Nanobody variants against a Bacillaceae cupin domain protein

The target is an (S)-ureidoglycine aminohydrolase cupin domain-containing protein from Bacillaceae, possibly a single domain of it: MAFVVKKISTQEFEQLGIDTWEPWENTTHKAPWKVEETESFYVLEGEVNITVGDTTYNVTENMLVSLPKGLVCIWDIPKYLKKVYKLNFEMD

The starting binder is a nanobody (VHH) of 126 residues: QVQLVESGGGLVQPGGSLRLSCAASGFRFEDYKNLLVGWFRQAPGQGLEAVAAIDNPEGIIYYADSVKGRFTISRDNSKNTLYLQMNSLRAEDTAVYYCAASISYGGRISDSEPYWGQGTLVTVSS

The predicted pose of the binder on its target:
């Protein structure tokens, strides 16, 4: 699965079954990270900055992200993030 | 209490070499199965960049494309120390270099416990 960052429609949200994904939230948090299992997530509220190499992706409400296994990044929640996620989800 | 202390920074001419060290205390590298340790850098006015990292157990070594072939990450578990050998240094390598560790509890990105060093300055200038 490739690295994906995109805003999606309500129709895509329903078609992907994202309403069944596991909830998660946190406040200010900044950490180096290696993705252990491919993780897909969708932002319900807030934001996270994900830095891969020298590129930083600002991920905000209604965006879908897929982080492939083995990716090394910096995970940075400036204030608050509420998301739903699913491990090893195949996105087509 | 966990501490990460970087050393080995300084002023060096383009084409030169430096070796950075990061001494860890308050935990041992070999005690954690889900440990990422690495070097991160921040140039003046820029965001952080991941430079090189190595996971536990003897895992995959990551290098940023900008440093591949020039930088080598290594660690010595007996000395609880992480190293970055920097060869063929360029002006764009000028930055504060941070050692950082992330201990994962449960394998999720948000369940990590991060530790950051205070940084060591590397200046590459003629």
């Amino acid at each position: 699965m490739a690295f994906v960052v995109k805003k999606i429609s309500t129709q895509e949200f329903e078609q992907l079954g994202i309403d069944t994904w596991e909830p998660w939230e946190n406040t200010t948090h900044k950490a180096p990270w290696k993705v252990e299992e491919t993780e897909s997530f969708y932002v319900l509220e807030g934001e996270v900055n994900i830095t891969v190499g020298d590129t930083t992706y600002n991920v905000t409400e209604n965006m879908l992200v897929s982080l492939p296994k083995g990716l090394v990044c910096i995970w940075d929640i400036p204030k608050y993030l509420k998301k739903v996620y699913k491990l090893n989800f195949e996105m087509d | 209490q966990v501490q990460l202390v970087e050393s080995g920074g300084g002023l060096v001419q383009p084409g030169g070499s430096l070796r950075l060290s990061c001494a860890a205390s308050g935990f041992r590298f070999e005690d954690y199965k889900n440990l990422l340790v690495g070097w991160f850098r921040q140039a003046p006015g820029q965001g952080l960049e991941a430079v090189a990292a190595i996971d536990n157990p003897e895992g995959i070594i990551y290098y940023a494309d900008s440093v591949k072939g020039r930088f080598t990450i290594s660690r010595d578990n007996s000395k609880n120390t992480l190293y970055l050998q920097m060869n063929s240094l360029r002006a764009e390598d000028t930055a504060v270099y941070y050692c950082a560790a992330s201990i994962s509890y449960g394998g999720r990105i948000s369940d990590s416990e991060p530790y950051w060093g205070q940084g060591t300055l590397v200046t590459v200038s003629s």

The site is made mostly of target strands and centers on P32, W33 and K34. At the start, binder L36 in CDR1 lies along this stretch, and D55 in CDR2 forms a salt bridge with target K34. Binder F40, L48 and Y62 cover a neighboring patch around target V72 and I74, while CDR3 reaches from target H29, K30 and A31 to the aromatic residues W24, W33, W75 and Y85. Numbering runs sequentially along each chain and follows no antibody scheme.

All structures and binding effects here are computed, not measured. Each candidate is built on the current lead, the best design so far, and compared with it.

The first candidate carries I109P, and its predicted binding is worse than that of the starting design. Binder I109, in CDR3, rests against target W33 and W75. With proline there, the complex cannot be modelled reliably. Proline has less reach and restricts the backbone, and either could disturb the loop.

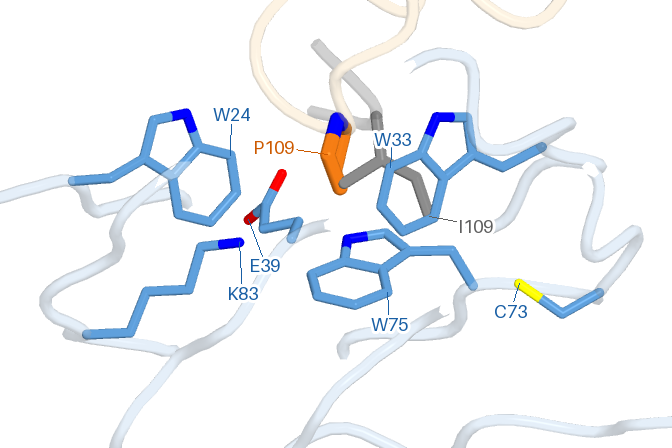
Binder mutation I109P, with the old side chain in gray, the new one in orange, and target residues including W24, W33 and W75 in blue. Here and below, any dashes link polar atoms that lie close in one sampled model; the text follows the consensus of the predictions, so the two can differ.

Relative to the current lead, S102L is predicted to disfavor complex formation. Binder S102 touches target P32 and hydrogen bonds to its backbone. The variant has no dependable structure, but leucine cannot make that side-chain bond and may be too large to sit so close to the strand.

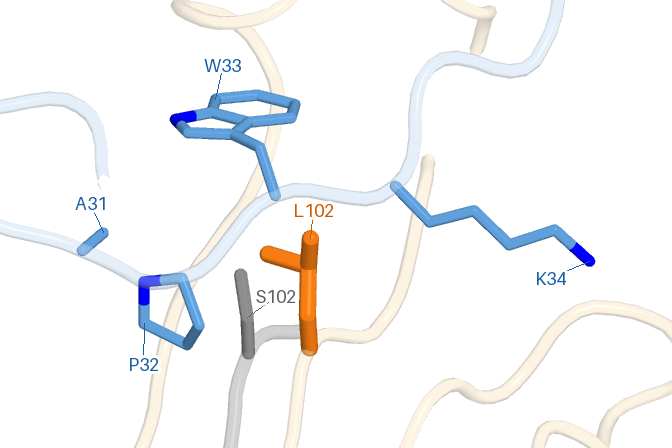
Binder mutation S102L beside target A31, P32, W33 and K34.

Under I109V+D111S+P114L, predicted affinity goes down. In the lead, binder I109 meets target W33 and W75, D111 grazes target W24, and P114 lies against target H29, K30 and A31. The candidate's placement is uncertain, and the loss cannot be divided among its three CDR3 mutations.

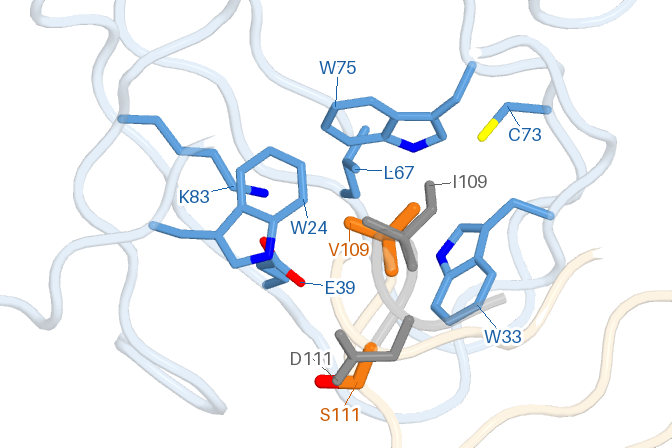
Binder mutations I109V and D111S near target W24, W33 and W75.

On its own, P114L makes for a worse predicted binder. No trustworthy model shows what becomes of the contact with target H29, K30 and A31. The compact proline probably fits against this stretch more easily than a longer, branched leucine.

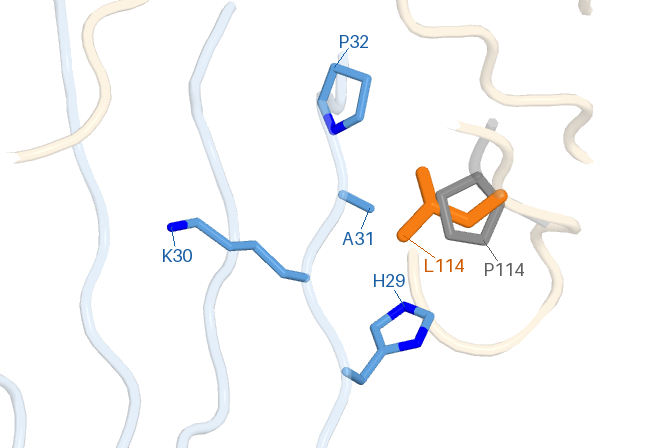
Binder mutation P114L alongside target H29, K30, A31 and P32.

For binding to the target, I109L is computed to be harmful. Leucine is as large and as hydrophobic as the isoleucine that lies on target W33 and W75, yet the variant finds no clear binding position. The difference in branching may matter, though the contacts do not settle this.

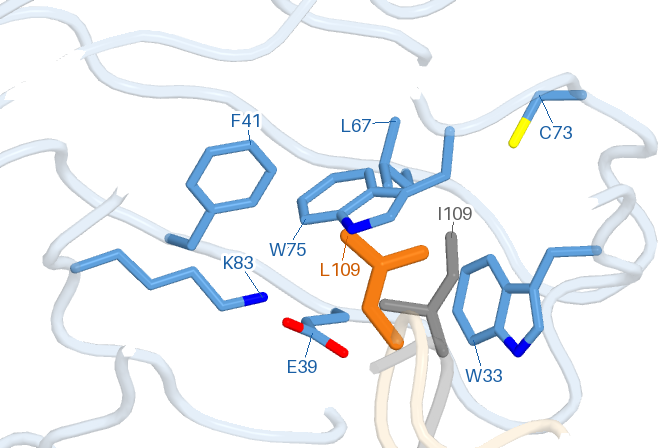
Binder mutation I109L among target residues including W33, F41 and W75.

The S112L candidate is judged far better than the current lead in predicted binding, and it takes over as the lead. Both the old serine and the new leucine contact target W33, but leucine offers the indole ring much more nonpolar surface, which is the likely source of the gain. The improvement comes even though binder S110 loses its hydrogen bond to target W24.

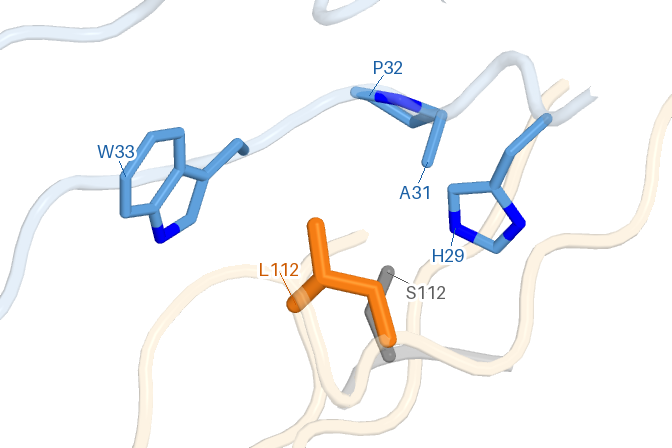
Binder mutation S112L next to target H29, A31, P32 and W33.

Compared with this lead, D111I is predicted to strongly disfavor complex formation. Neither the aspartate nor the isoleucine keeps a consistent contact with the target, so the interface does not explain the drop. An effect on the shape or solvation of CDR3 is possible.

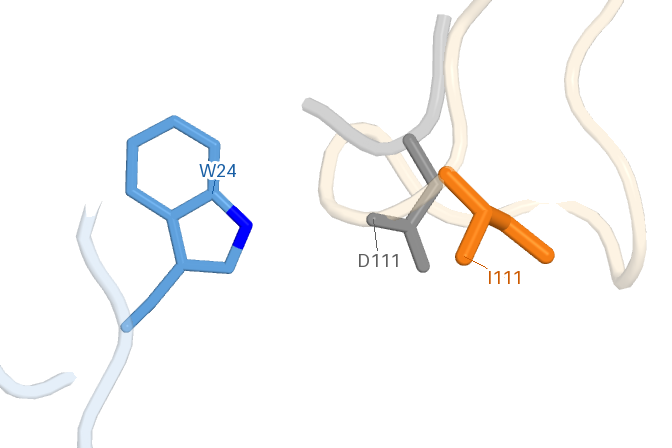
Binder mutation D111I with target W24.

With I109V+D111I+P114L, computed affinity falls sharply. In the current lead, binder I109 sits against target W24 and W33, D111 has no lasting partner, and P114 covers target H29 through A31. The candidate gives no reliable complex. D111I and P114L have each been unfavorable alone, so the result says little about valine at 109.

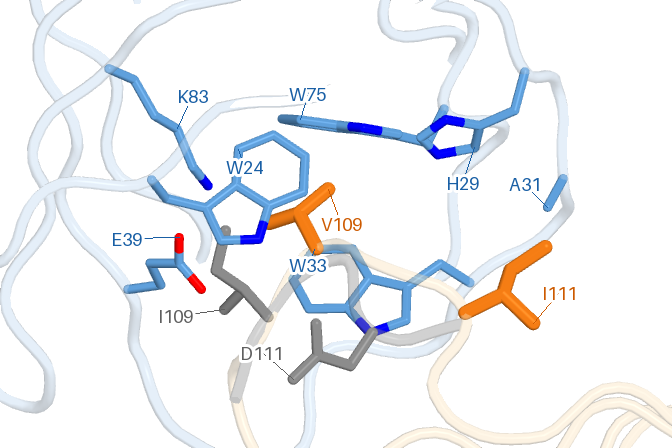
Binder mutations I109V and D111I with target residues including W24, W33 and W75.

The combination S110V+D111W+L112T makes for a far worse predicted binder. It alters binder S110, which touches target W24, along with the unengaged D111 and the leucine on target W33. The new contacts cannot be read with confidence. Losing the leucine's nonpolar surface is a plausible cost, but the other mutations may contribute.

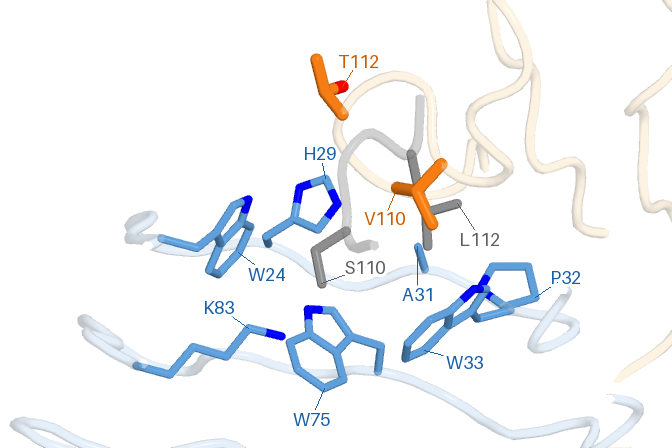
Binder mutations L112T and S110V near target W24, A31, W33 and W75, with the variant laid onto the earlier design's pose.

S110D is predicted to be beneficial for binding, and it joins S112L in the current lead. Where the serine only rests against target W24, the aspartate keeps that contact and adds a hydrogen bond. A carboxylate is a good acceptor for the indole NH of tryptophan, which may account for the gain in this arrangement of the loop.

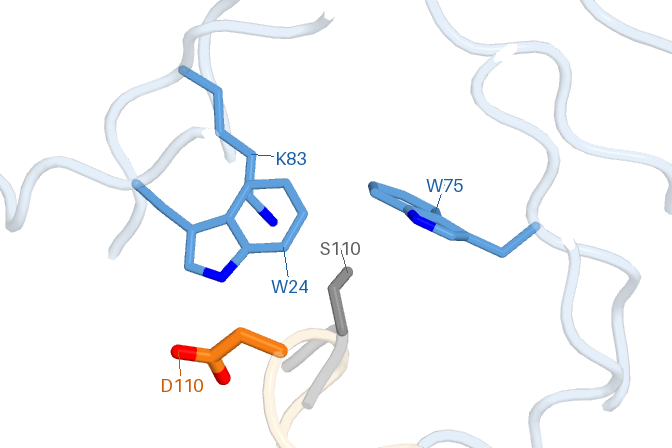
Binder mutation S110D beside target W24, W75 and K83.

Set against the current lead, L36V+Y62W+G107R is judged far worse in modelled binding. Beforehand, binder L36 spans target P32, W33 and K34, Y62 leans on target V72, and G107 just brushes target W33 and E36. Afterward, no convincing bound structure emerges. Valine shortens a central side chain while tryptophan and arginine add bulk, and any of these could be responsible.

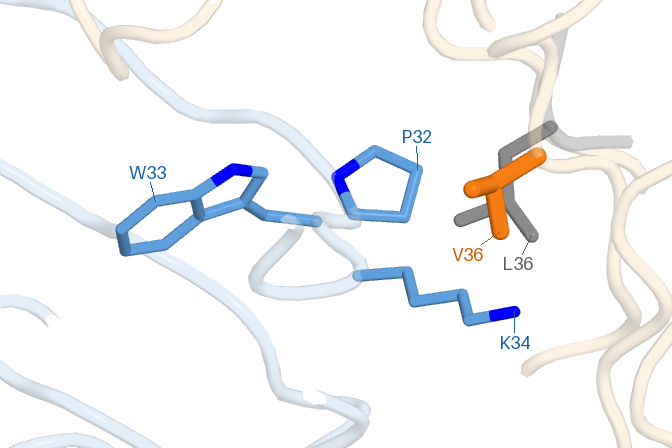
Binder mutation L36V against target P32, W33 and K34.

Relative to the current lead, I109S+D110S+P114A is predicted to favor complex formation, and all three mutations are carried forward. The CDR3 contacts are redistributed. Binder I109 lies on target W24, W33 and W75, whereas S109 hydrogen bonds to target E39 and K83 and touches Y85. Binder position 110, a serine again, leaves target W24 for W33 and W75 and hydrogen bonds to K83. Binder A114 keeps only target A31 from the proline's partners.

Elsewhere, binder D111 takes up the hydrogen bonding to target W24, and binder R108 loses its bond to target Y85. The smaller side chains appear to let the loop settle differently and engage the charged residues beside the tryptophans, though no single mutation can be credited.

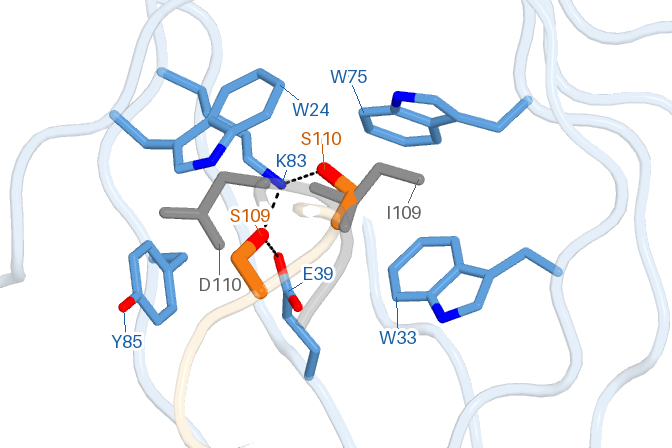
Binder mutations I109S and D110S with target W24, W33, E39, W75, K83 and Y85, the old binder laid onto the new pose.

Under D55S+G106Y+S110V, predicted affinity holds about steady, and the lead is unchanged. Binder S55 still touches target K34 but cannot form the salt bridge. Y106 finds no stable partner where G106 skims target E36. V110 gives up the hydrogen bond to target K83 and adds W24 to its contacts with W33 and W75, while binder I61 gains contact with target V72. Added nonpolar contact may offset the lost polar interactions, or each change may simply matter little.

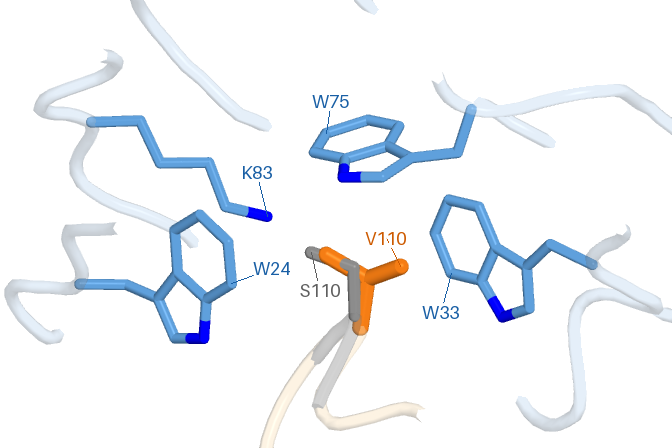
Binder mutation S110V among target W24, W33, W75 and K83.

L112H makes for a worse predicted binder. The leucine lies against target A31 and W33, with its backbone hydrogen bonded to target H29, and histidine retains only the W33 contact. Binder S110 also trades target W33 for W24. Together with S112L, this suggests that the spot suits an aliphatic side chain better than a polar one.

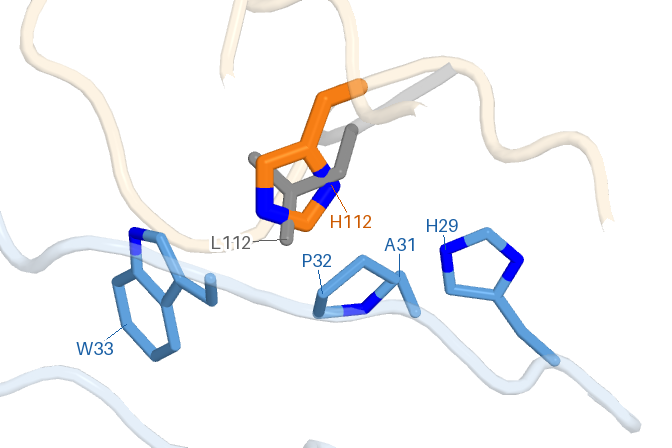
Binder mutation L112H next to target H29, A31, P32 and W33.

For binding, S109L+S110D+L112T is computed to be very harmful. Binder L109 lies on target W33 and W75 without the serine's bonds to E39 and K83. D110 contacts target W24 in place of W33, W75 and K83, and T112 makes only faint contact with target H29, A31 and W33. The losses extend further: binder L36 leaves target K34, and binder S104 and D111 lose their hydrogen bonds to target E36 and W24, respectively. The loop seems to shift as a whole, and the aspartate that helped earlier does not rescue it.

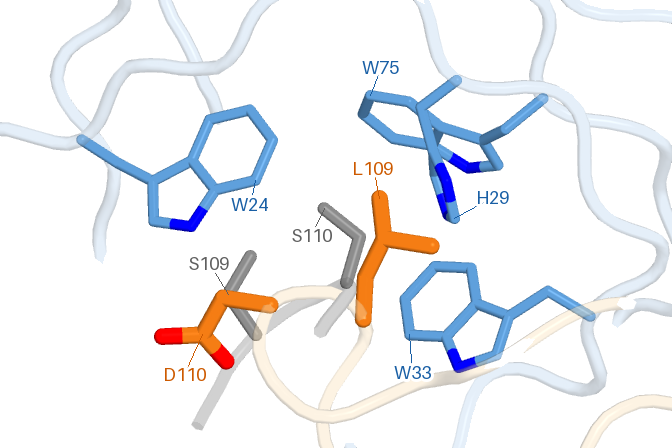
Binder mutations S109L and S110D with target W24, H29, W33 and W75, the old binder laid onto the new pose.

The S102D+S110F+A114T candidate is judged far below the current lead in predicted binding. It replaces three small binder residues: S102 at the backbone of target P32, S110 at target W33, W75 and K83, and A114 on target A31. Its bound position is unresolved. Crowding is a reasonable guess, as is the cost of a charge placed against the target backbone, but these effects cannot be separated.

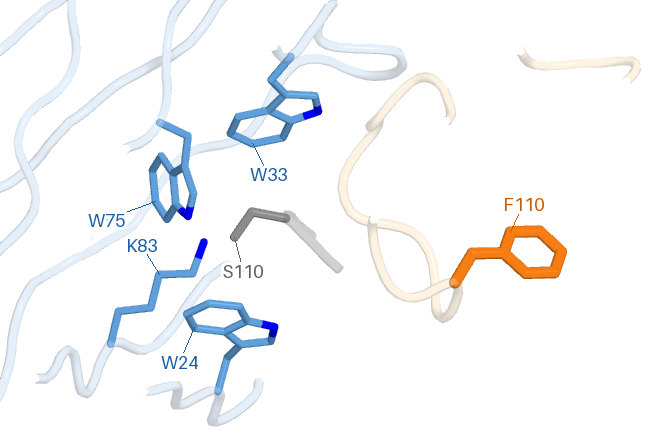
Binder mutation S110F near target W24, W33, W75 and K83, with the variant laid onto the earlier design's pose.

Taken alone, S109L is predicted to disfavor complex formation by a wide margin. Leucine exchanges the hydrogen bonds to target E39 and K83 for contact with W24, W33 and W75. Binder S110 loses its place on target W33 and W75, and L36 loses target K34, although R108 gains contact with target Y85. A hydrophobic residue looks well matched to tryptophans, but here it appears to displace its neighbor as well as sacrificing polar bonds.

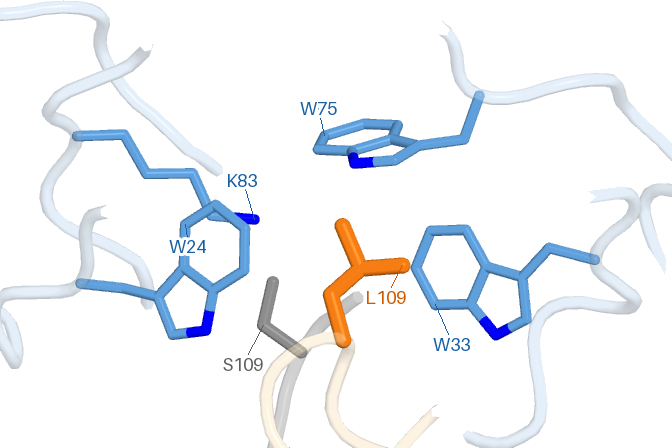
Binder mutation S109L with target W24, W33, W75 and K83, the old binder laid onto the new pose.

With E58W, computed affinity stays roughly level, and the mutation is not kept. Binder E58, in CDR2, forms a salt bridge with target K34, which the tryptophan hardly reaches. The bridge seems dispensable, perhaps because binder D55 also pairs with that lysine.

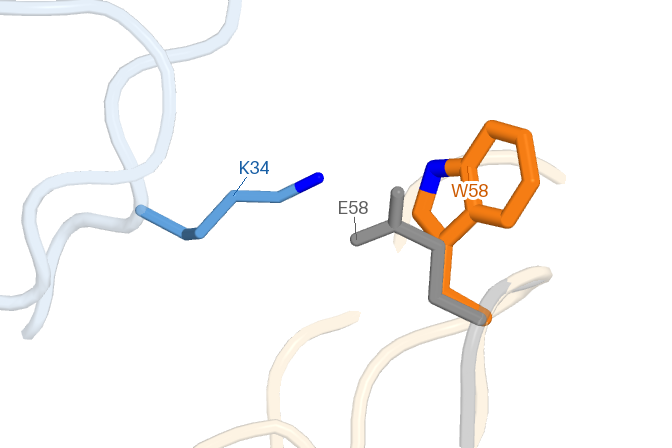
Binder mutation E58W beside target K34.

N34S makes for an essentially unchanged binder in the prediction, so the current lead stands. Binder N34, in CDR1, has only a glancing contact with target E36, and the serine forms a hydrogen bond to it. The new bond may do little more than replace bonds to water.

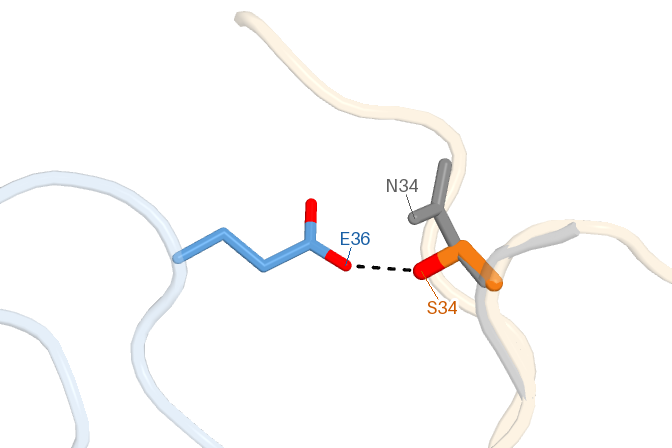
Binder mutation N34S beside target E36.

The best design of the series is the lead produced by I109S+D110S+P114A. Because position 110 has returned to serine, it differs from the start by I109S+S112L+P114A. Its predicted binding is far better than that of the start, and its interface is modelled with confidence.

Its sequence is: QVQLVESGGGLVQPGGSLRLSCAASGFRFEDYKNLLVGWFRQAPGQGLEAVAAIDNPEGIIYYADSVKGRFTISRDNSKNTLYLQMNSLRAEDTAVYYCAASISYGGRSSDLEAYWGQGTLVTVSS

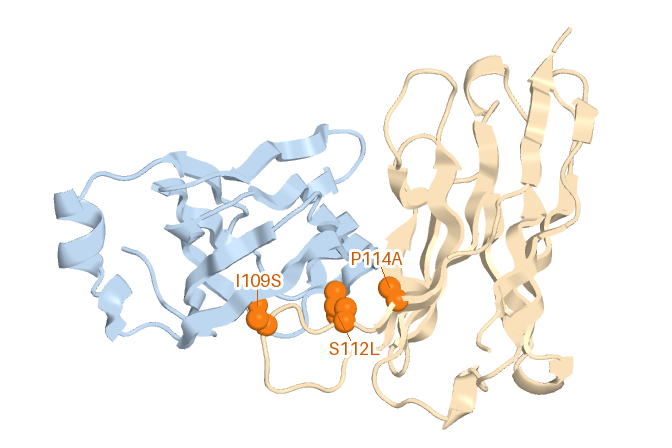
The whole final complex, with the target in pale blue, the binder in pale orange, and the side chains that differ from the start as orange spheres.

The predictions favor a binder that covers target A31, P32 and W33 with nonpolar side chains and meets the surrounding polar groups with short hydrogen-bonding ones. The clearest preferences are in CDR3. Binder position 112 does best with leucine against target A31 and W33, ahead of serine or histidine. In the final loop, position 109 strongly prefers serine, bonded to target E39 and K83, over leucine. Serine suits 102, at the backbone of target P32, and a compact alanine or proline suits 114. Position 110 depends on its neighbors: aspartate helps in the loop with I109 and P114, while the final loop uses serine and tolerates valine in one combination. Binder D111, which ends up bonded to target W24, is worth keeping.

Binder L36, F40, A100 and W116 surround target P32, and L48 and Y62 cover target I74 and V72, although none of these is varied alone. The salt bridges to target K34 appear more forgiving when removed one at a time, and an extra hydrogen bond to target E36 brings no predicted gain. The predictions argue against leucine at binder 102 or 114, leucine or proline at 109, isoleucine at 111, and polar replacements at 112. Despite the target's many aromatic residues, added hydrophobic bulk is clearly favored only at 112 among the positions tried.